# Binder design against a helix-turn-helix DNA binding domain protein

The target is a helix-turn-helix DNA binding domain protein, or possibly one domain of it. The binder is a 91-residue minibinder with three helices.

Target sequence: MATKTETLIQCYGDKAADVLADKTIPASWLAKQLTQAGYPISATVIKDHRRKQANTTPHEEENQ

Starting binder: SAAERRANRNFDRMVASGQLRISDRTLREAMRNESSRKSDLRSLKRSGASDSSVSSLESFLRQMYRNNRRLARLRRRRARREAAAGGAANQ

Modelled complex:
Amino acid sequence: MATKTETLIQCYGDKAADVLADKTIPASWLAKQLTQAGYPISATVIKDHRRKQANTTPHEEENQ
Amino acid sequence: SAAERRANRNFDRMVASGQLRISDRTLREAMRNESSRKSDLRSLKRSGASDSSVSSLESFLRQMYRNNRRLARLRRRRARREAAAGGAANQ
């Protein structure tokens, strides 16, 4: 079963993937924008998505 | 664009399958919220986000709001069709 972030990526492709992974966009702000656009999602779900990506890539992780 | 058409098709498929669920109330609220998008993006720019990040986010949100408008139009057509069918059933 796909997570909410995976669902957005399935629908919108690379644009969603890039935006969701972009740590310079505050997770709480982004969650508000997506919810306002009709896609309810919490900051926690976005932070979890970013954390999982950090576990699958060797890049440095900054706290989101 | 080809990416936009793909997102439209994916959105439609995923709504039909139930992977995306958007209630009529949520859809109406989202369409009301579309007008604040530019102001919210300016707020993000003031907080120091790069032009690239803001541009990517704007493009993403624009596509979401386009899909919202398309879905709202389809649901209004469906509601009118069902109302006509319900009126016929009452005859």

The site is mostly helical. One stretch of the target presents Q10, C11, Y12, K15 and V19, and another presents W29, Q33, L34, Q36 and A37, followed by G38 and Y39 in a loop. All structures and binding effects here come from computation, not from experiments.

Each mutant is built on the best design so far and compared with it. Residues belong to the binder unless marked as the target's.

## Helices 2 and 3 across the site

The first mutant combines Q19P, D40T and M64V. Q19 and D40 hydrogen-bond to target Q10 and Q33 respectively, and M64 lies against target Y12, L34 and A37. With these substitutions, the binder likely ranks below the starting design. Both hydrogen bonds disappear, T40 meets target W29, and V64 trades target L34 and A37 for Y39. Either the missing bonds or valine's shorter reach could be responsible.

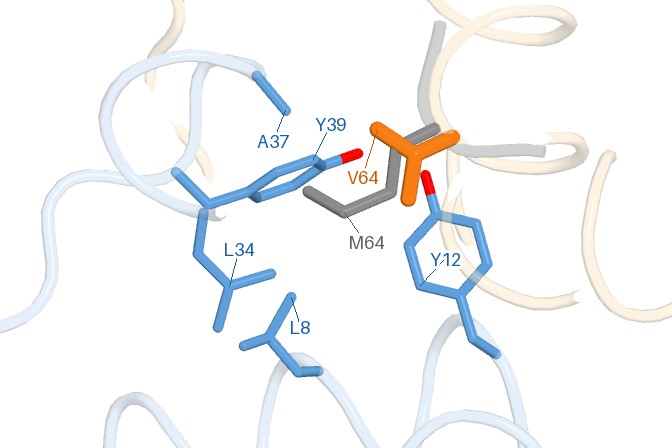
M64V among target L8, Y12, L34, A37 and Y39, with the old side chain gray, the new one orange and target residues blue. Each close-up shows one of several predicted models, with close polar atoms joined by dashes; some don't hold up in repeat predictions, and the text doesn't count them.

N10T and D40E change an asparagine that bonds to the backbone of target Q10 and an aspartate that bonds to target Q33. Predicted binding is about unchanged, and neither is kept. E40 adds a salt bridge to target K32, while T10 loses the backbone bond, so gain and loss may cancel.

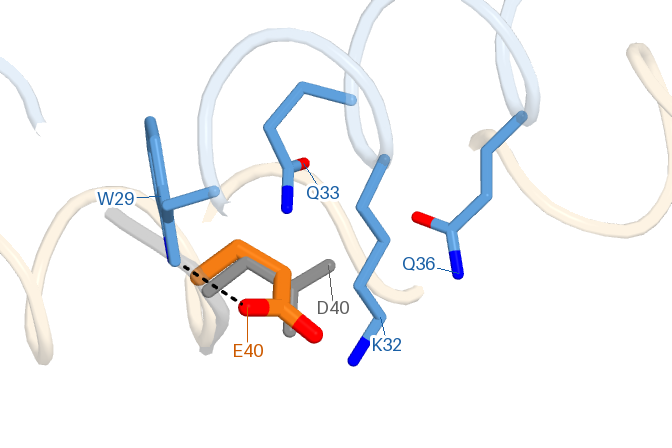
D40E beside target W29, K32, Q33 and Q36.

A30S, K45R and S56T come together. A30 rests on target A37, K45 has no lasting target partner, and S56 grazes target V19. The trio presumably makes a superior binder, and it is carried forward. T56 now sits against target V19, S30 only brushes target Q36 and A37, and R45 stays free. Threonine's extra methyl group may improve packing, though no substitution is tested alone.

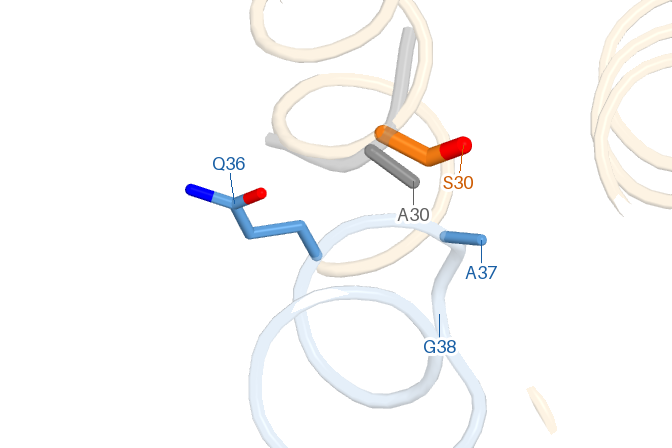
A30S next to target Q36, A37 and G38.

## The binder's loop and the patch around target Y12

Q19E, L20I and M31L alter the loop and helix 2. Q19 bonds to target Q10, L20 touches target C11 and Y39, and M31 lacks a regular target contact. The prediction is little change in affinity, so the set is left behind. E19 loses the bond, I20 exchanges target Y39 for T7, and L31 stays uninvolved, suggesting that the loop has some latitude.

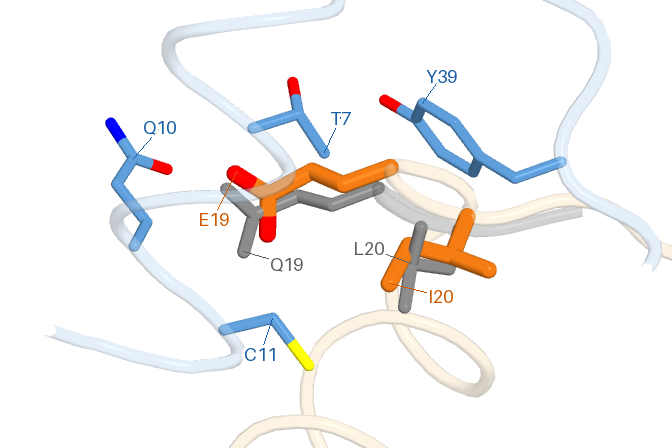
L20I and Q19E near target T7, Q10, C11 and Y39.

The next mutant carries I22H, L61T and M64F. I22 skims target G38, L61 leans on target Q33, and M64 contacts target Y12, L34 and A37. Its modelled binding falls far short of the best design so far. H22 and T61 hold no contacts, and F64 gains target L8 and Y39 but loses L34. A rigid ring may fit here less well than flexible methionine, although the other substitutions could share the blame.

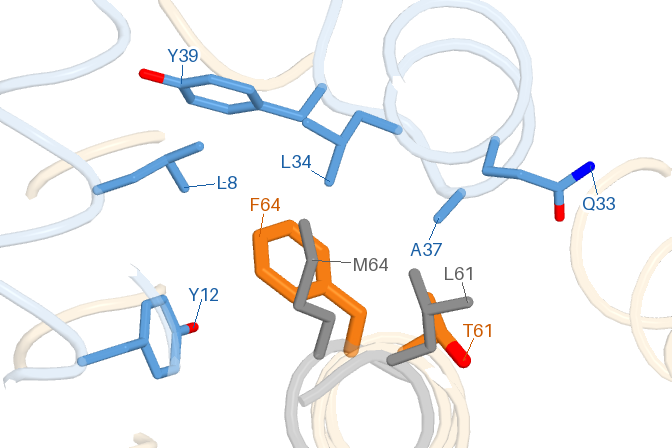
M64F and L61T with target L8, Y12, Q33, L34, A37 and Y39.

S30M and N68Y replace a serine lightly touching target Q36 and A37 and an asparagine bonded to the backbone of target A37. This binder is expected to stick far worse. Both new side chains lie against target A37, but the hydrogen bond is gone. Its loss, or added bulk at this helix end, may explain the drop.

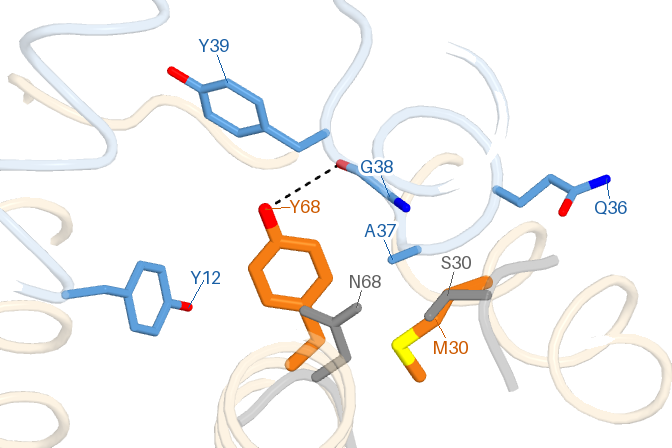
N68Y and S30M around target Q36, A37, G38 and Y39.

Q63M changes a helix 3 glutamine that rests against target Y12. With it, the binder likely ranks above the best design so far, and it is kept. M63 spans target Y12 and K15, and N10 gains a bond to the backbone of target C11, though S59 loses its bond to target K15. Methionine plausibly suits the aromatic ring and lysine's hydrocarbon stem better than a polar amide does.

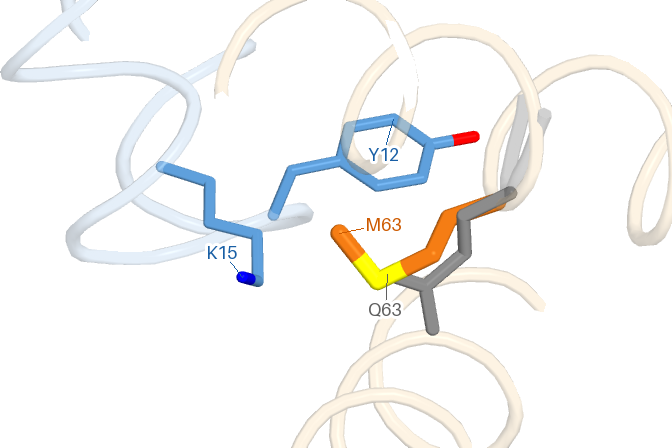
Q63M beside target Y12 and K15.

L20I, now alone, alters a loop leucine touching target T7 and Y39. Computed binding is essentially unchanged, so leucine stays. I20 contacts target T7 and C11, apparently exchanging one hydrophobic contact for a comparable one.

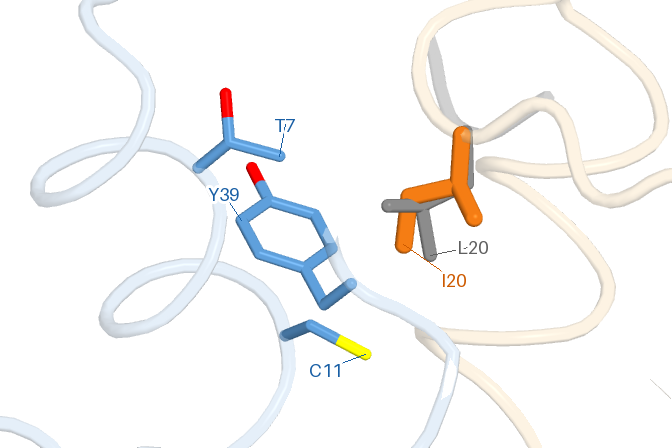
L20I near target T7, C11 and Y39.

## Helix 2 opposite target A37

S30L replaces a serine that now sits against target A37. The substitution presumably makes an inferior binder. L30 still touches that alanine and finds no new partner. The contacts do not explain the decline, but space may be limited.

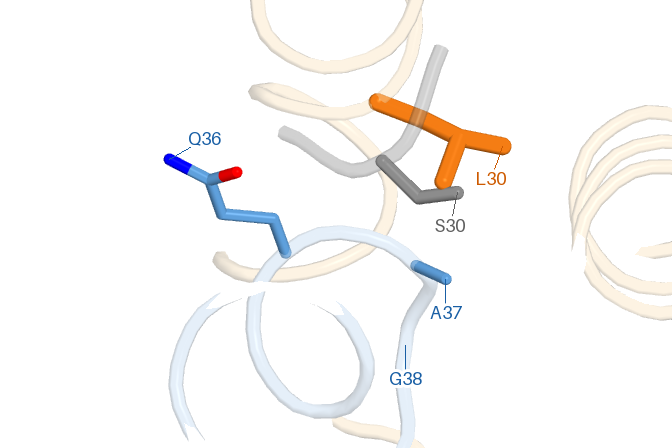
S30L facing target Q36, A37 and G38.

S30E puts a charge at the same spot beside target A37. The prediction flags a large loss of affinity. E30 merely grazes target Q36, and N33 loses its bond to that residue's backbone. Backbone carbonyls at the end of a helix probably make poor neighbours for a carboxylate.

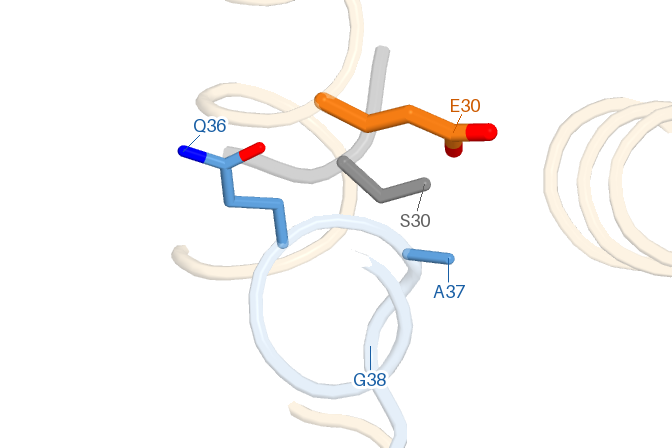
S30E facing target Q36, A37 and G38.

## Helix 1 and the loop along target T7 to K15

A7F enlarges an alanine that touches target Y12. In predicted binding, this mutant greatly underperforms the best design so far. F7 still meets the tyrosine, but N10 loses its bonds to the backbone of target Q10 and C11. The ring may wedge helix 1 away from the target.

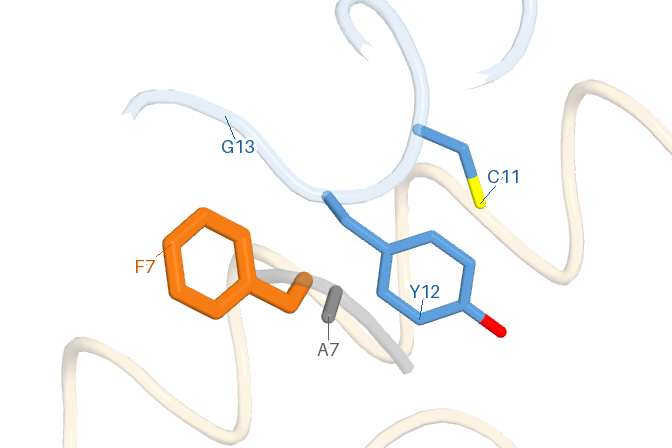
A7F beside target C11, Y12 and G13.

A3E and R37L change residues in helices 1 and 2 that have no persistent target contact. The binder bearing them is predicted to stick better, and both are carried forward. E3 lies along target K15 and forms a salt bridge with it, while L37 just brushes target Q33. The charge pair is a plausible cause, but its effect is not separated from that of R37L.

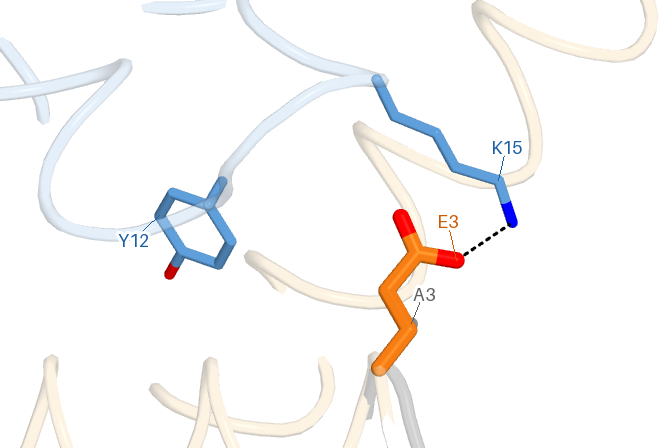
A3E with target Y12 and K15.

N10L, S59W and M63Y follow. N10 bonds to the backbone of target Q10, S59 bonds to target K15, and M63 covers target Y12 and K15. With these substitutions, the binder likely ranks far below the best design so far. Both hydrogen bonds vanish, W59 retains contact with target K15, and Y63 keeps only target Y12. The added bulk seems not to replace the polar contacts.

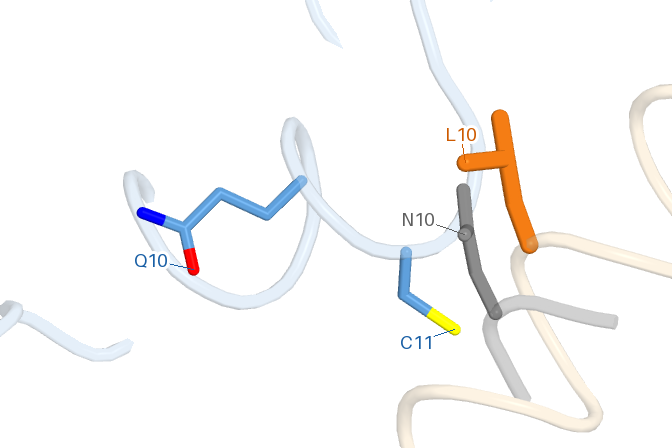
N10L next to target Q10 and C11.

Q19E and L20I return with A88G. Q19 bonds to target Q10, L20 touches target Y39, and A88 lies outside the interface. The predicted binding is about the same, and none is retained. E19 again loses the bond, I20 meets target T7 and C11, and G88 stays uninvolved, consistent with a tolerant loop.

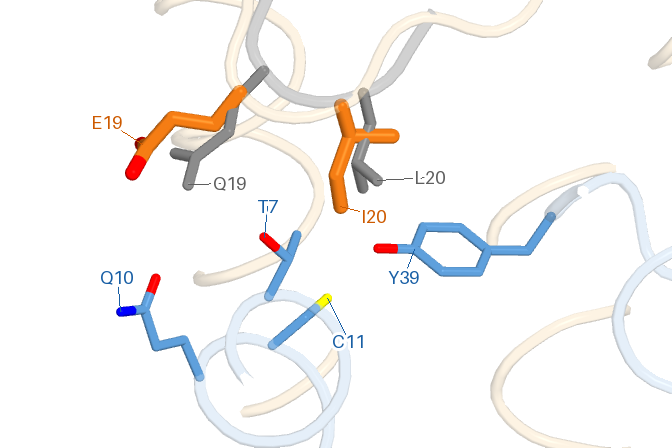
L20I and Q19E with target T7, Q10, C11 and Y39.

## The central face and its rim

S30L, D40L and F60S are combined. S30 skims target Q36 and A37, D40 bonds to target Q33, and F60 nestles among target L8, Y12, A16, V19 and L34. The result is presumably a far inferior binder. The complex cannot be modelled reliably, so its contacts are unknown. Removing the central ring is a likely cause, but S30L is already unfavorable alone and D40L may contribute.

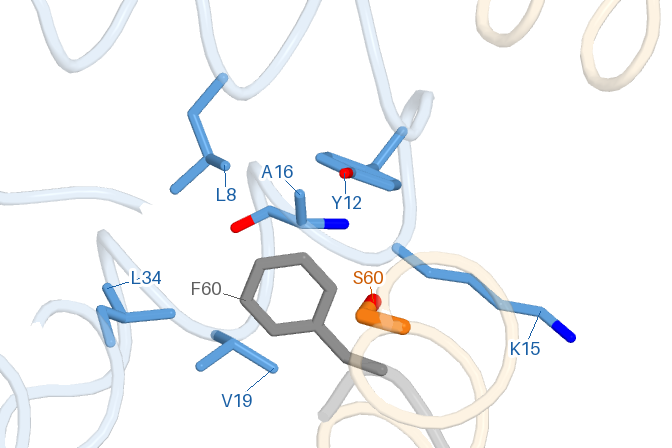
F60S among target L8, Y12, K15, A16, V19 and L34.

F11L and S59D change a phenylalanine resting on target C11 and a serine bonded to target K15. The prediction flags a loss of affinity. L11 keeps the cysteine contact, but D59 hardly reaches the lysine, and N67 loses its bond to target Y12. The lost bonds may be the cost, and an opposite charge nearby does not guarantee a salt bridge.

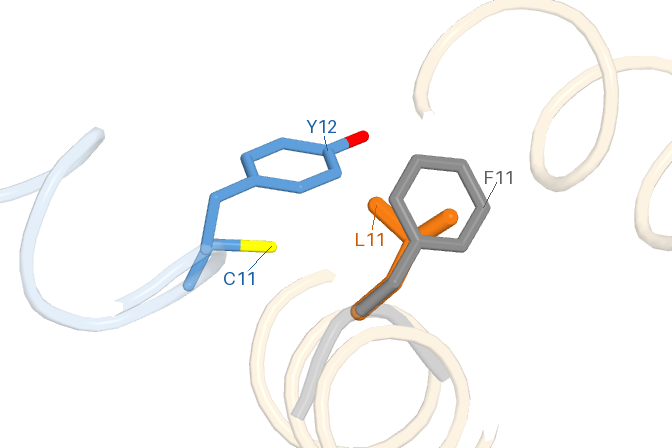
F11L beside target C11 and Y12.

L20P and L57R replace a loop leucine touching target Y39 and a helix 3 leucine lying on target V19, I25 and W29. Modelled binding trails the best design so far by a wide margin. P20 keeps its contact, while R57 forms a salt bridge with target D22 but leaves target V19 and W29. The bridge probably cannot repay the lost hydrophobic packing, and proline may also strain the loop.

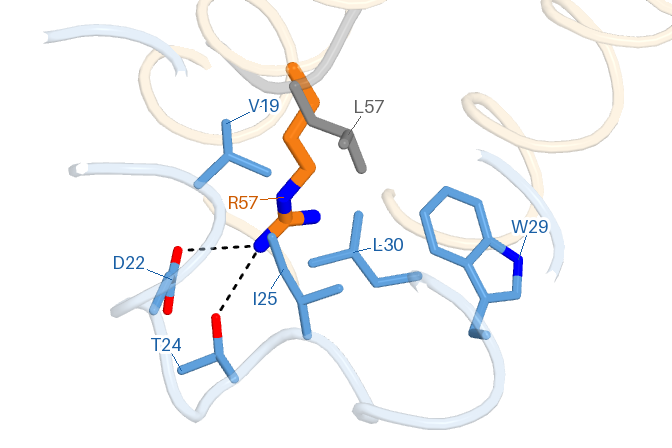
L57R near target V19, D22, I25 and W29.

A7Y, D40W and Y65F alter residues that contact target Y12, Q33 and A37 respectively, D40 through a hydrogen bond. This binder is expected to stick far worse. Y7 and F65 keep their partners, and W40 spreads over target W29, Q33 and Q36 without the bond. E3 and N10 lose packing, so a ring at position 7 may again displace helix 1, though the effects are not separable.

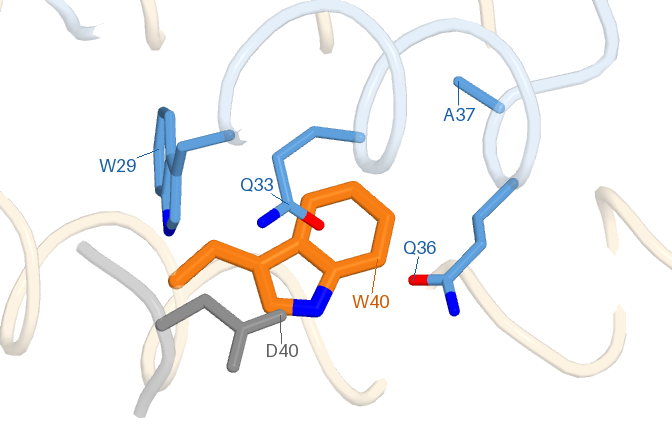
D40W against target W29, Q33, Q36 and A37.

## The whole interface

The best design overall carries A3E, A30S, R37L, K45R, S56T and Q63M. It is predicted to bind far better than the start, with a confidently modelled interface.

Final binder: SAEERRANRNFDRMVASGQLRISDRTLRESMRNESSLKSDLRSLRRSGASDSSVSTLESFLRMMYRNNRRLARLRRRRARREAAAGGAANQ

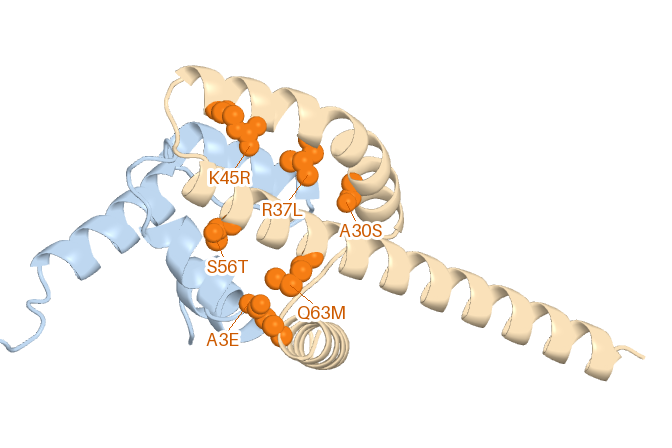
The final complex, with the target pale blue, the binder pale orange and side chains that differ from the start as orange spheres.

The predictions favor a hydrophobic face on helix 3: leucine at 57 against target V19, I25 and W29, phenylalanine at 60 in the centre, and methionines at 63 and 64 around target Y12. Of the retained substitutions, only Q63M shows its benefit alone.

Around that face, they favor polar side chains: N10, N33 and N68 bonding to the target's backbone, D40 to target Q33, and E3 and S59 engaging target K15, with T56 alongside. Positions 7 and 30 do best with small residues, here alanine and serine, while the loop tolerates glutamate at 19 and isoleucine at 20.

The predictions argue against an aromatic ring at 7 and against bulk or negative charge at 30. On the less certain evidence of combined substitutions, they also disfavor polar or charged residues at 57 and 60, and trading the rim's hydrogen bonds for larger hydrophobic side chains.